# Antibody changes against a Bacillus HEAT repeat protein

A tyrosine in a loop near the C terminus marks the otherwise largely helical site on the target, a HEAT repeat domain-containing protein from the Bacillus cereus group. All structures and binding outcomes here come from prediction, not measurement.

Target sequence: MEELKKRLVSTNIIERDKAIEEIIKSDLLSLRGELINIIEHGPTYAKVGAAKAFSQIATEEDIDTLKRILKMKSWHIRVEAIHGIYKVCGADSAEELTPLLKDKAYGVRVEVEKILNQLAQEKYPLK

Starting antibody Fv: VH: QVQLQQSGAELVKPGASVKLSCKASGYTFTLNEMQWVKQRPGQGLEWIGEIYPGLGNTNYNQKFKGKATLTVDTSSSTAYMQLSSLTSEDSAVYYCANLLLPSDYWGQGTTLTVSS VL: DVVMTQTPLSLPVSLGDQASISCRSSQSLLTSKYRTKLHWYLQKPGQSPKLLIYKVSNLKSGVPDRFSGSGSGTDFTLKISRVEAEDLGVYFCSQSQSDPYTFGGGTKLEIK

Predicted complex (target, then binder):
Amino acid sequence: MEELKKRLVSTNIIERDKAIEEIIKSDLLSLRGELINIIEHGPTYAKVGAAKAFSQIATEEDIDTLKRILKMKSWHIRVEAIHGIYKVCGADSAEELTPLLKDKAYGVRVEVEKILNQLAQEKYPLK
Amino acid sequence: QVQLQQSGAELVKPGASVKLSCKASGYTFTLNEMQWVKQRPGQGLEWIGEIYPGLGNTNYNQKFKGKATLTVDTSSSTAYMQLSSLTSEDSAVYYCANLLLPSDYWGQGTTLTVSS
Amino acid sequence: DVVMTQTPLSLPVSLGDQASISCRSSQSLLTSKYRTKLHWYLQKPGQSPKLLIYKVSNLKSGVPDRFSGSGSGTDFTLKISRVEAEDLGVYFCSQSQSDPYTFGGGTKLEIK
């Protein structure tokens, strides 16, 4: 646990990526608070990876935090929060994500469009 | 400035069919569900169904299956509802709407009168 | 289908009065998911319905804070703390939690 917290902010990209993968693979919810702390207050180079890990382990209790992350300046962080919203809200993600079709970042708009189409296919299965 | 502009009032005979239109502007038509709602004079509201214009997928209230057919023309950002085998029970105001909360955009309504 | 029953059907008031409208669903709208999809609309004469409150208690942007919504399970309430002339019309509750989406029969808020 303390070793993982250290690796999450390591300047070594390989160490950070391995820590992120380990947290996601093992669904380590005990690191929720540390991930949020890194996203909001950590070194810039570590924030996107922490957002990825947090979004992939997020549960329904994290919806308000994910919405807060959706408003951060980095569009890469906002994209990870979009994935978290999709994971947590499932079919209800359209309500939270559709306003982001007007997001200033092209990368955000493209990701939202992809998810909205995916949700429609899941909701209305064609044959 | 989202706008849903519906076609004009219709007066039709029992047994006929009618096709109502709803032209959308001010938002991404293909990525937003379009809802259709029936309101008889002095009555409540009935949800008819919805269509996802980008894929053409529909979901109908079972009560309206066989009565209503929802389609779109994405090149003109226009949704359509065809009502078949008309009876006096189909006389109503029909709304198209985009009801993805917290947003709600409604057309102005189209009055359909079915009369001999 | 989830039947939505509103009471009263007609609510005569004087301007400045409090108003309270009840909505009851035939099935519980409790969910293990995020939020109950129970909404309130106002329809003024000759107009389309307009959303006031979504998901029980959330005021739509631009709706005055004299409006509030509450409730859980099968029992929901819309309140207006001080009725103004612009509040007159027909109020509908609605559920979008299960198919088909359904509406209450309406409550007409009108001057005594």

HC and LC denote the heavy and light chains, each numbered sequentially; residues without a chain label are the target's. Each trial alters the template, the best design so far.

Initially, HC E33 and HC E50 both pair with K123 and hydrogen-bond to Y124, while HC Y52 meets N117 and A120. HC L31 rests on L101 and E113, and HC L100 on A94, E95 and T98.

## 1. HC P102→E

HC P102→E comes out behind in the prediction. Neither residue holds a steady target contact, but the pose shifts and HC L100 loses A94, E95 and T98. Proline's rigidity may keep CDR-H3 in position.

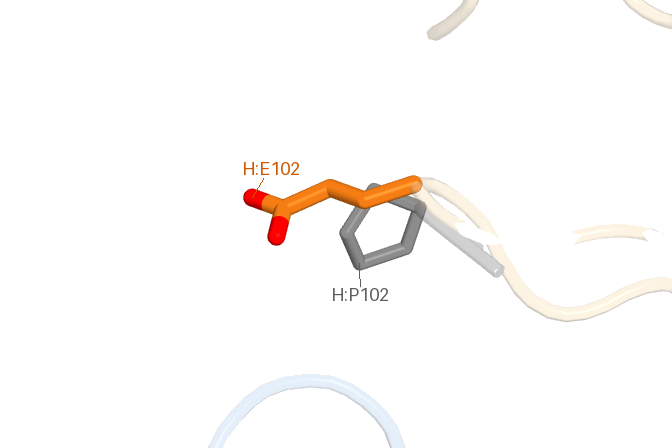
HC P102→E, old side chain gray and new orange, with no target residue (blue in other close-ups) near enough to draw. Dashes in these pictures mark polar contacts in a single prediction; some don't hold up in repeat predictions, and the text doesn't count them.

## 2. HC L31→R

With HC L31→R, the design falls behind in the prediction. Leucine in this CDR-H1 position packs against L101 and E113. Arginine keeps only L101 and forms no salt bridge with the glutamate, suggesting that nonpolar packing matters more here than charge.

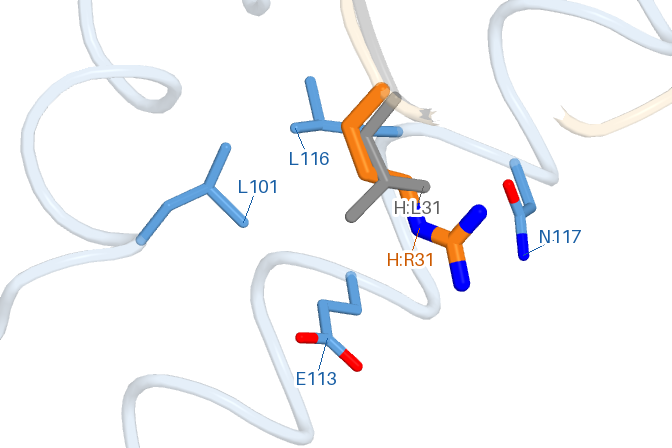
HC L31→R with target L101, E113, L116 and N117.

## 3. HC N32→Y/LC Y101→V

The prediction puts HC N32→Y/LC Y101→V far behind. The original asparagine only grazes T98 and L101, and the CDR-L3 tyrosine grazes K123. No reliable pose remains, so the contacts cannot show whether added or lost bulk is responsible.

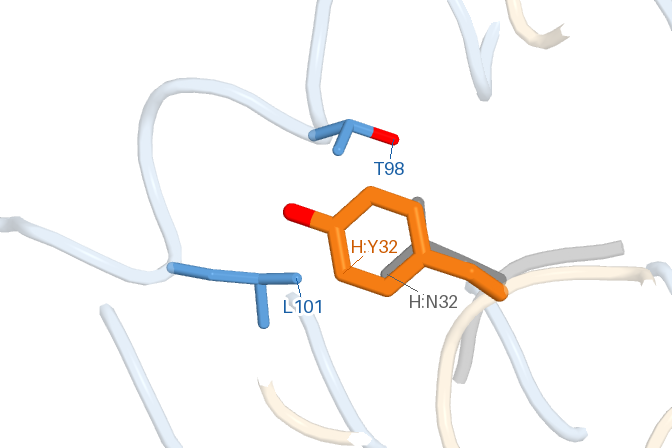
HC N32→Y with target T98 and L101.

## 4. HC Y52→V

HC Y52→V lands far behind in the prediction. This CDR-H2 tyrosine hydrogen-bonds to N117 and lies against A120. Valine has neither its reach nor its hydroxyl, which probably explains why the complex cannot be placed with confidence.

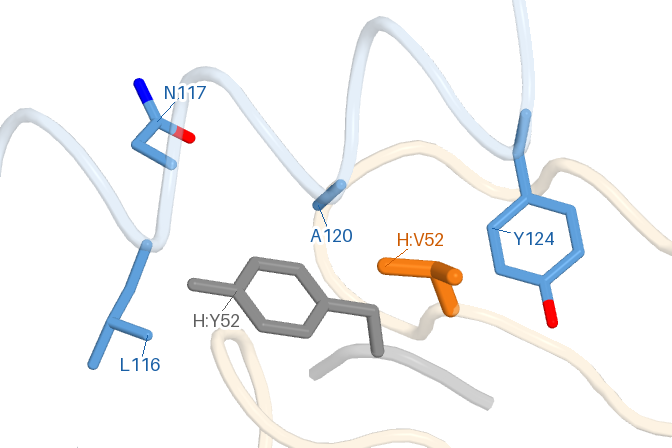
HC Y52→V with target L116, N117, A120 and Y124.

## 5. HC G54→K/LC Y34→R

HC G54→K/LC Y34→R comes out ahead in the prediction and becomes the template. Lysine gives CDR-H2 a salt bridge to E113 where glycine had no steady contact. In CDR-L1, tyrosine brushed I63 and D64, while arginine finds no lasting partner. Elsewhere, HC T28 gains L101 and HC L55 gains N117. The bridge is a plausible cause, though neither change is tested alone.

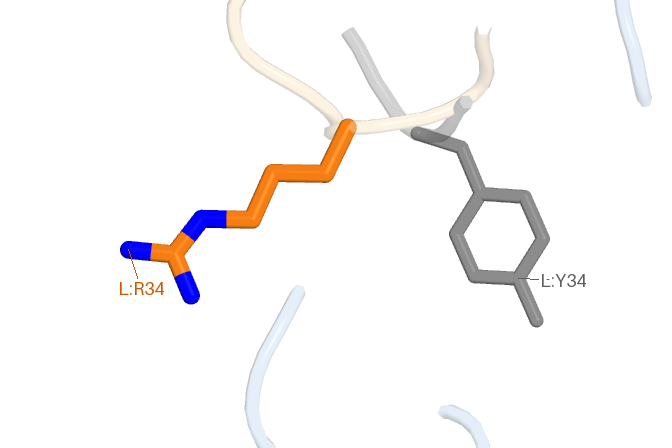
LC Y34→R, with the old binder laid onto the new pose and no target residue near enough to draw.

## 6. HC E33→F

The prediction places HC E33→F ahead, and it is carried forward. CDR-H1 trades a salt bridge with K123 for packing against A120, K123 and Y124. A methyl group, a lysine's carbon stem and an aromatic ring plausibly suit phenylalanine better than a carboxylate. HC N57 also reaches L126, and LC D99 hydrogen-bonds to Y124.

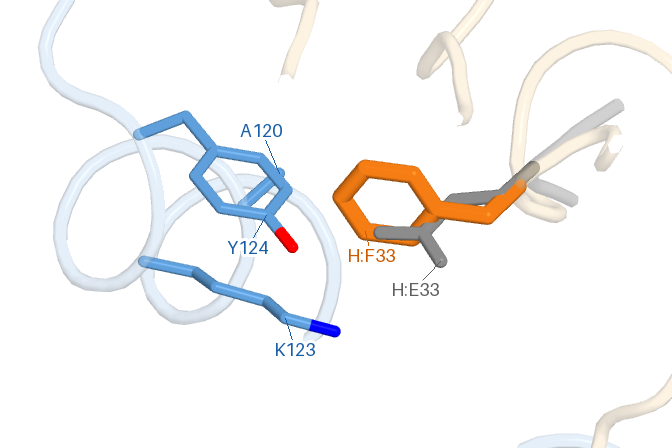
HC E33→F with target A120, K123 and Y124.

## 7. HC L31→F/LC S32→I

HC L31→F/LC S32→I finishes about level in the prediction, so the template stays. Phenylalanine keeps L101 and E113 and adds N117, but HC K54 loses its bridge to E113; these effects may cancel. The LC serine only skimmed E60, and isoleucine makes no steady contact.

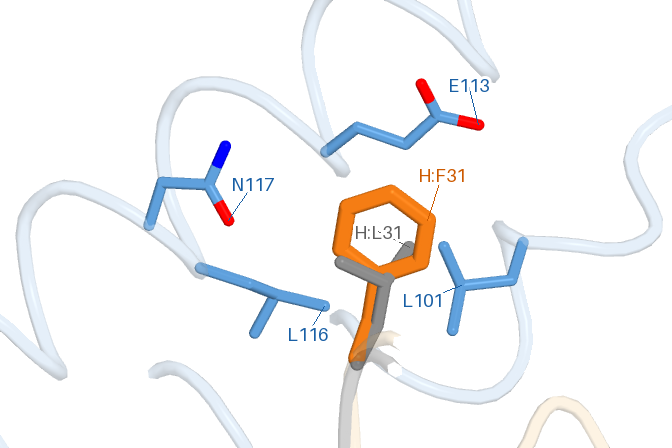
HC L31→F with target L101, E113, L116 and N117.

## 8. HC L101→F/LC R35→D

HC L101→F/LC R35→D slips behind in the prediction. Leucine and phenylalanine both just touch E95, and neither residue at LC 35 engages the target steadily. The contacts leave this result unexplained.

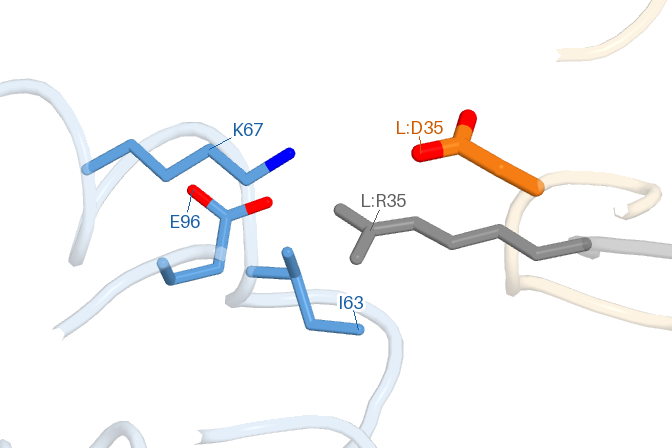
LC R35→D with target I63, K67 and E96.

## 9. HC F33→P/LC R34→Y

After HC F33→P/LC R34→Y, the design is behind in the prediction. Proline gives up the ring's packing on A120, K123 and Y124, merely grazing the last. Hydrogen bonds from HC Y52 to the N117 backbone and from LC D99 to Y124 also disappear. LC 34 swaps a faint touch on E60 for one on D92, so the lost ring seems the likelier cause.

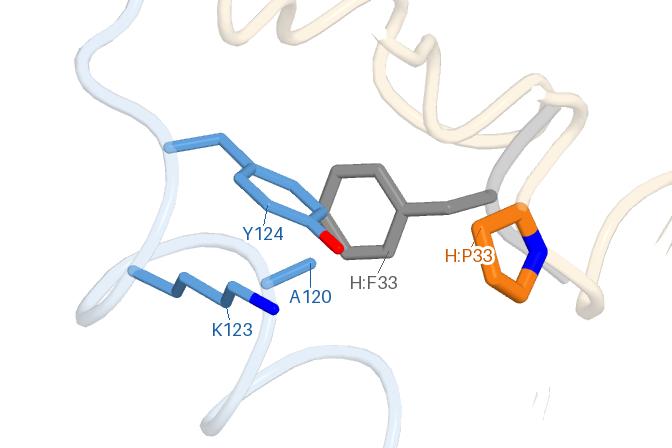
HC F33→P with target A120, K123 and Y124.

## 10. HC N32→S/HC N57→L

HC N32→S/HC N57→L moves ahead in the prediction and is the new template. Serine drops asparagine's marginal contacts with T98 and L101. At HC 57 in CDR-H2, backbone hydrogen bonds to A120 and Y124 give way to packing on A120 and Q121, with L126 retained. LC D99 loses its bond to Y124. Leucine may suit this partly nonpolar surface, although serine could also contribute.

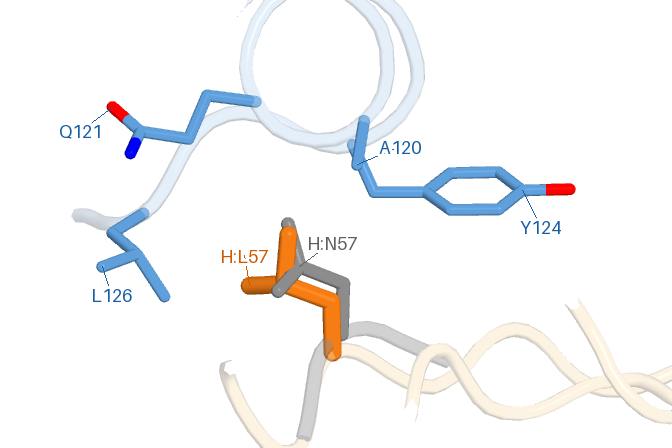
HC N57→L with target A120, Q121, Y124 and L126.

## 11. HC Y52→N/HC L101→I

In the prediction, HC Y52→N/HC L101→I comes out far behind. The template's tyrosine packs on N117 and A120 and hydrogen-bonds to N117 and the backbones of L116 and N117, while HC L101 rests on E95. The variant has no dependable pose. Given trial 4, losing the tyrosine could alone account for this.

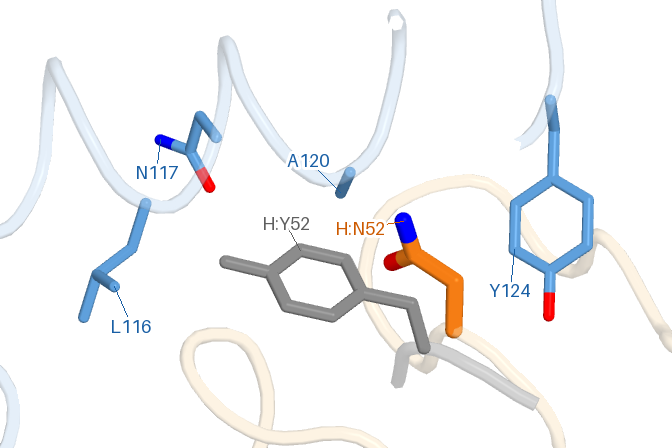
HC Y52→N with target L116, N117, A120 and Y124.

## 12. HC L57→A/HC L100→F

HC L57→A/HC L100→F trails far behind in the prediction. Alanine loses leucine's contacts with A120, Q121 and L126, whereas phenylalanine preserves those with A94, E95 and T98. HC Y52 loses its backbone bonds and HC L101 its packing on E95, although LC D99 regains Y124. The shortened side chain is a likely contributor.

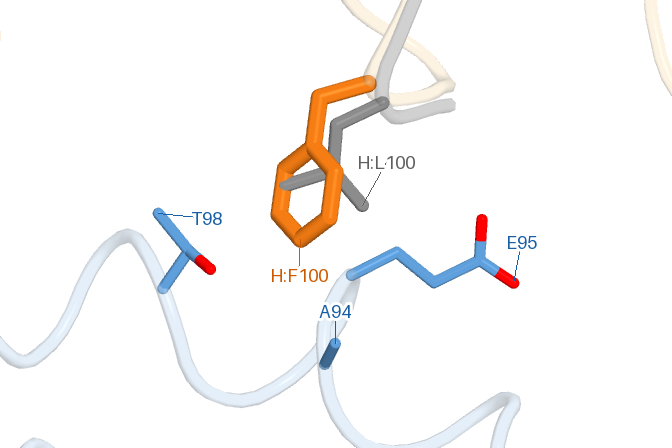
HC L100→F with target A94, E95 and T98.

## 13. HC L100→F/LC R35→K

The prediction leaves HC L100→F/LC R35→K behind. This time phenylalanine abandons A94 and T98 and scarcely meets E95. In the current template, LC R35 bridges E60 and D92, packs on C89 and hydrogen-bonds to its backbone. Lysine keeps none of this, perhaps for lack of arginine's broad guanidinium group. Either loss could matter.

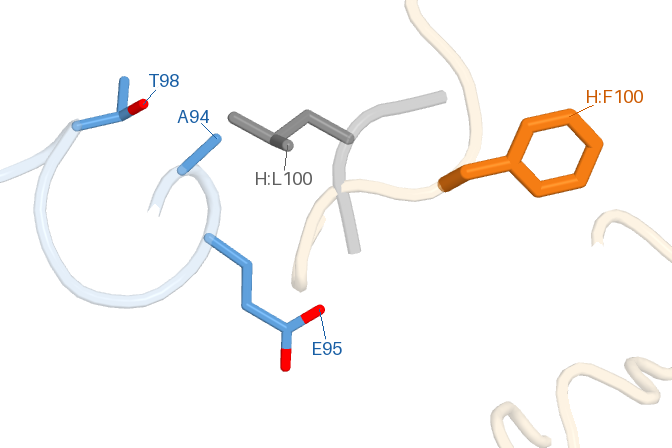
HC L100→F with target A94, E95 and T98.

## 14. HC N59→Y

HC N59→Y roughly ties in the prediction and is not kept. Both CDR-H2 residues pack against Y124. Asparagine's hydrogen bond to it disappears while one from LC D99 returns, possibly an even exchange.

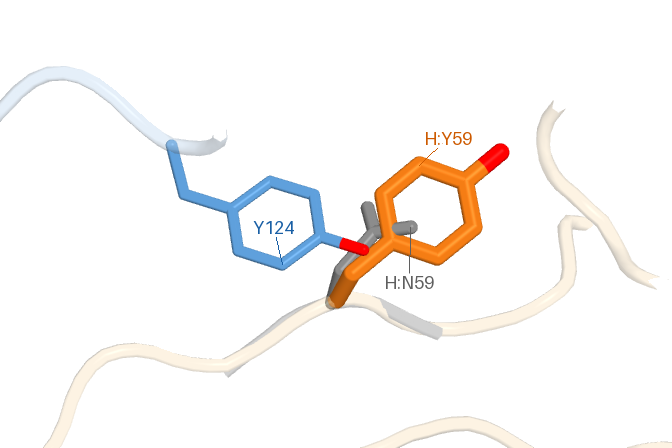
HC N59→Y with target Y124.

## 15. HC L31→G/HC L101→I

HC L31→G/HC L101→I ends far behind in the prediction. Glycine replaces packing on L101 and E113 with glancing contacts at T98, L101 and L116. Isoleucine loosens the contact with E95, and HC Y52 loses its backbone bonds. Removing the CDR-H1 side chain probably hurts, but the two effects cannot be separated.

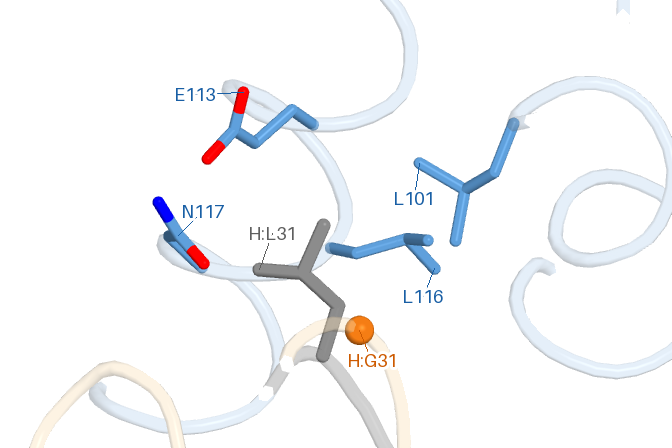
HC L31→G with target L101, E113, L116 and N117.

## What this target wants

The best design comes from trial 10 and carries HC N32→S/HC E33→F/HC G54→K/HC N57→L/LC Y34→R. It comes out far ahead of the start in the prediction, with a confidently modelled interface.

Final sequence: VH: QVQLQQSGAELVKPGASVKLSCKASGYTFTLSFMQWVKQRPGQGLEWIGEIYPKLGLTNYNQKFKGKATLTVDTSSSTAYMQLSSLTSEDSAVYYCANLLLPSDYWGQGTTLTVSS VL: DVVMTQTPLSLPVSLGDQASISCRSSQSLLTSKRRTKLHWYLQKPGQSPKLLIYKVSNLKSGVPDRFSGSGSGTDFTLKISRVEAEDLGVYFCSQSQSDPYTFGGGTKLEIK

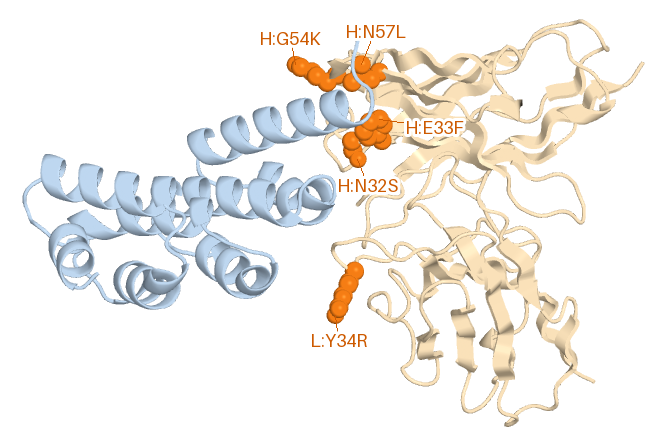
The final complex, target pale blue and binder pale orange, with side chains that differ from the start as orange spheres.

The predictions favor nonpolar packing around A120: phenylalanine at HC 33 against K123 and Y124, and, on paired evidence, leucine at HC 57 toward L126. Beside them they favor tyrosine at HC 52, which both packs and hydrogen-bonds at N117. A sizeable hydrophobic residue at HC 31 covers L101, and leucines at HC 100 and 101 meet the helix bearing E95.

Complementary charges complete the modelled interface: HC E50 with K123, HC K54 with E113, LC R35 with E60 and D92, LC K37 with D92, and LC K55 with E95.

Single changes argue against valine at HC 52, arginine at HC 31 and glutamate in place of HC P102. Paired changes caution, less firmly, against shrinking HC 31, 33 or 57 and against replacing HC L100, HC L101 or LC R35.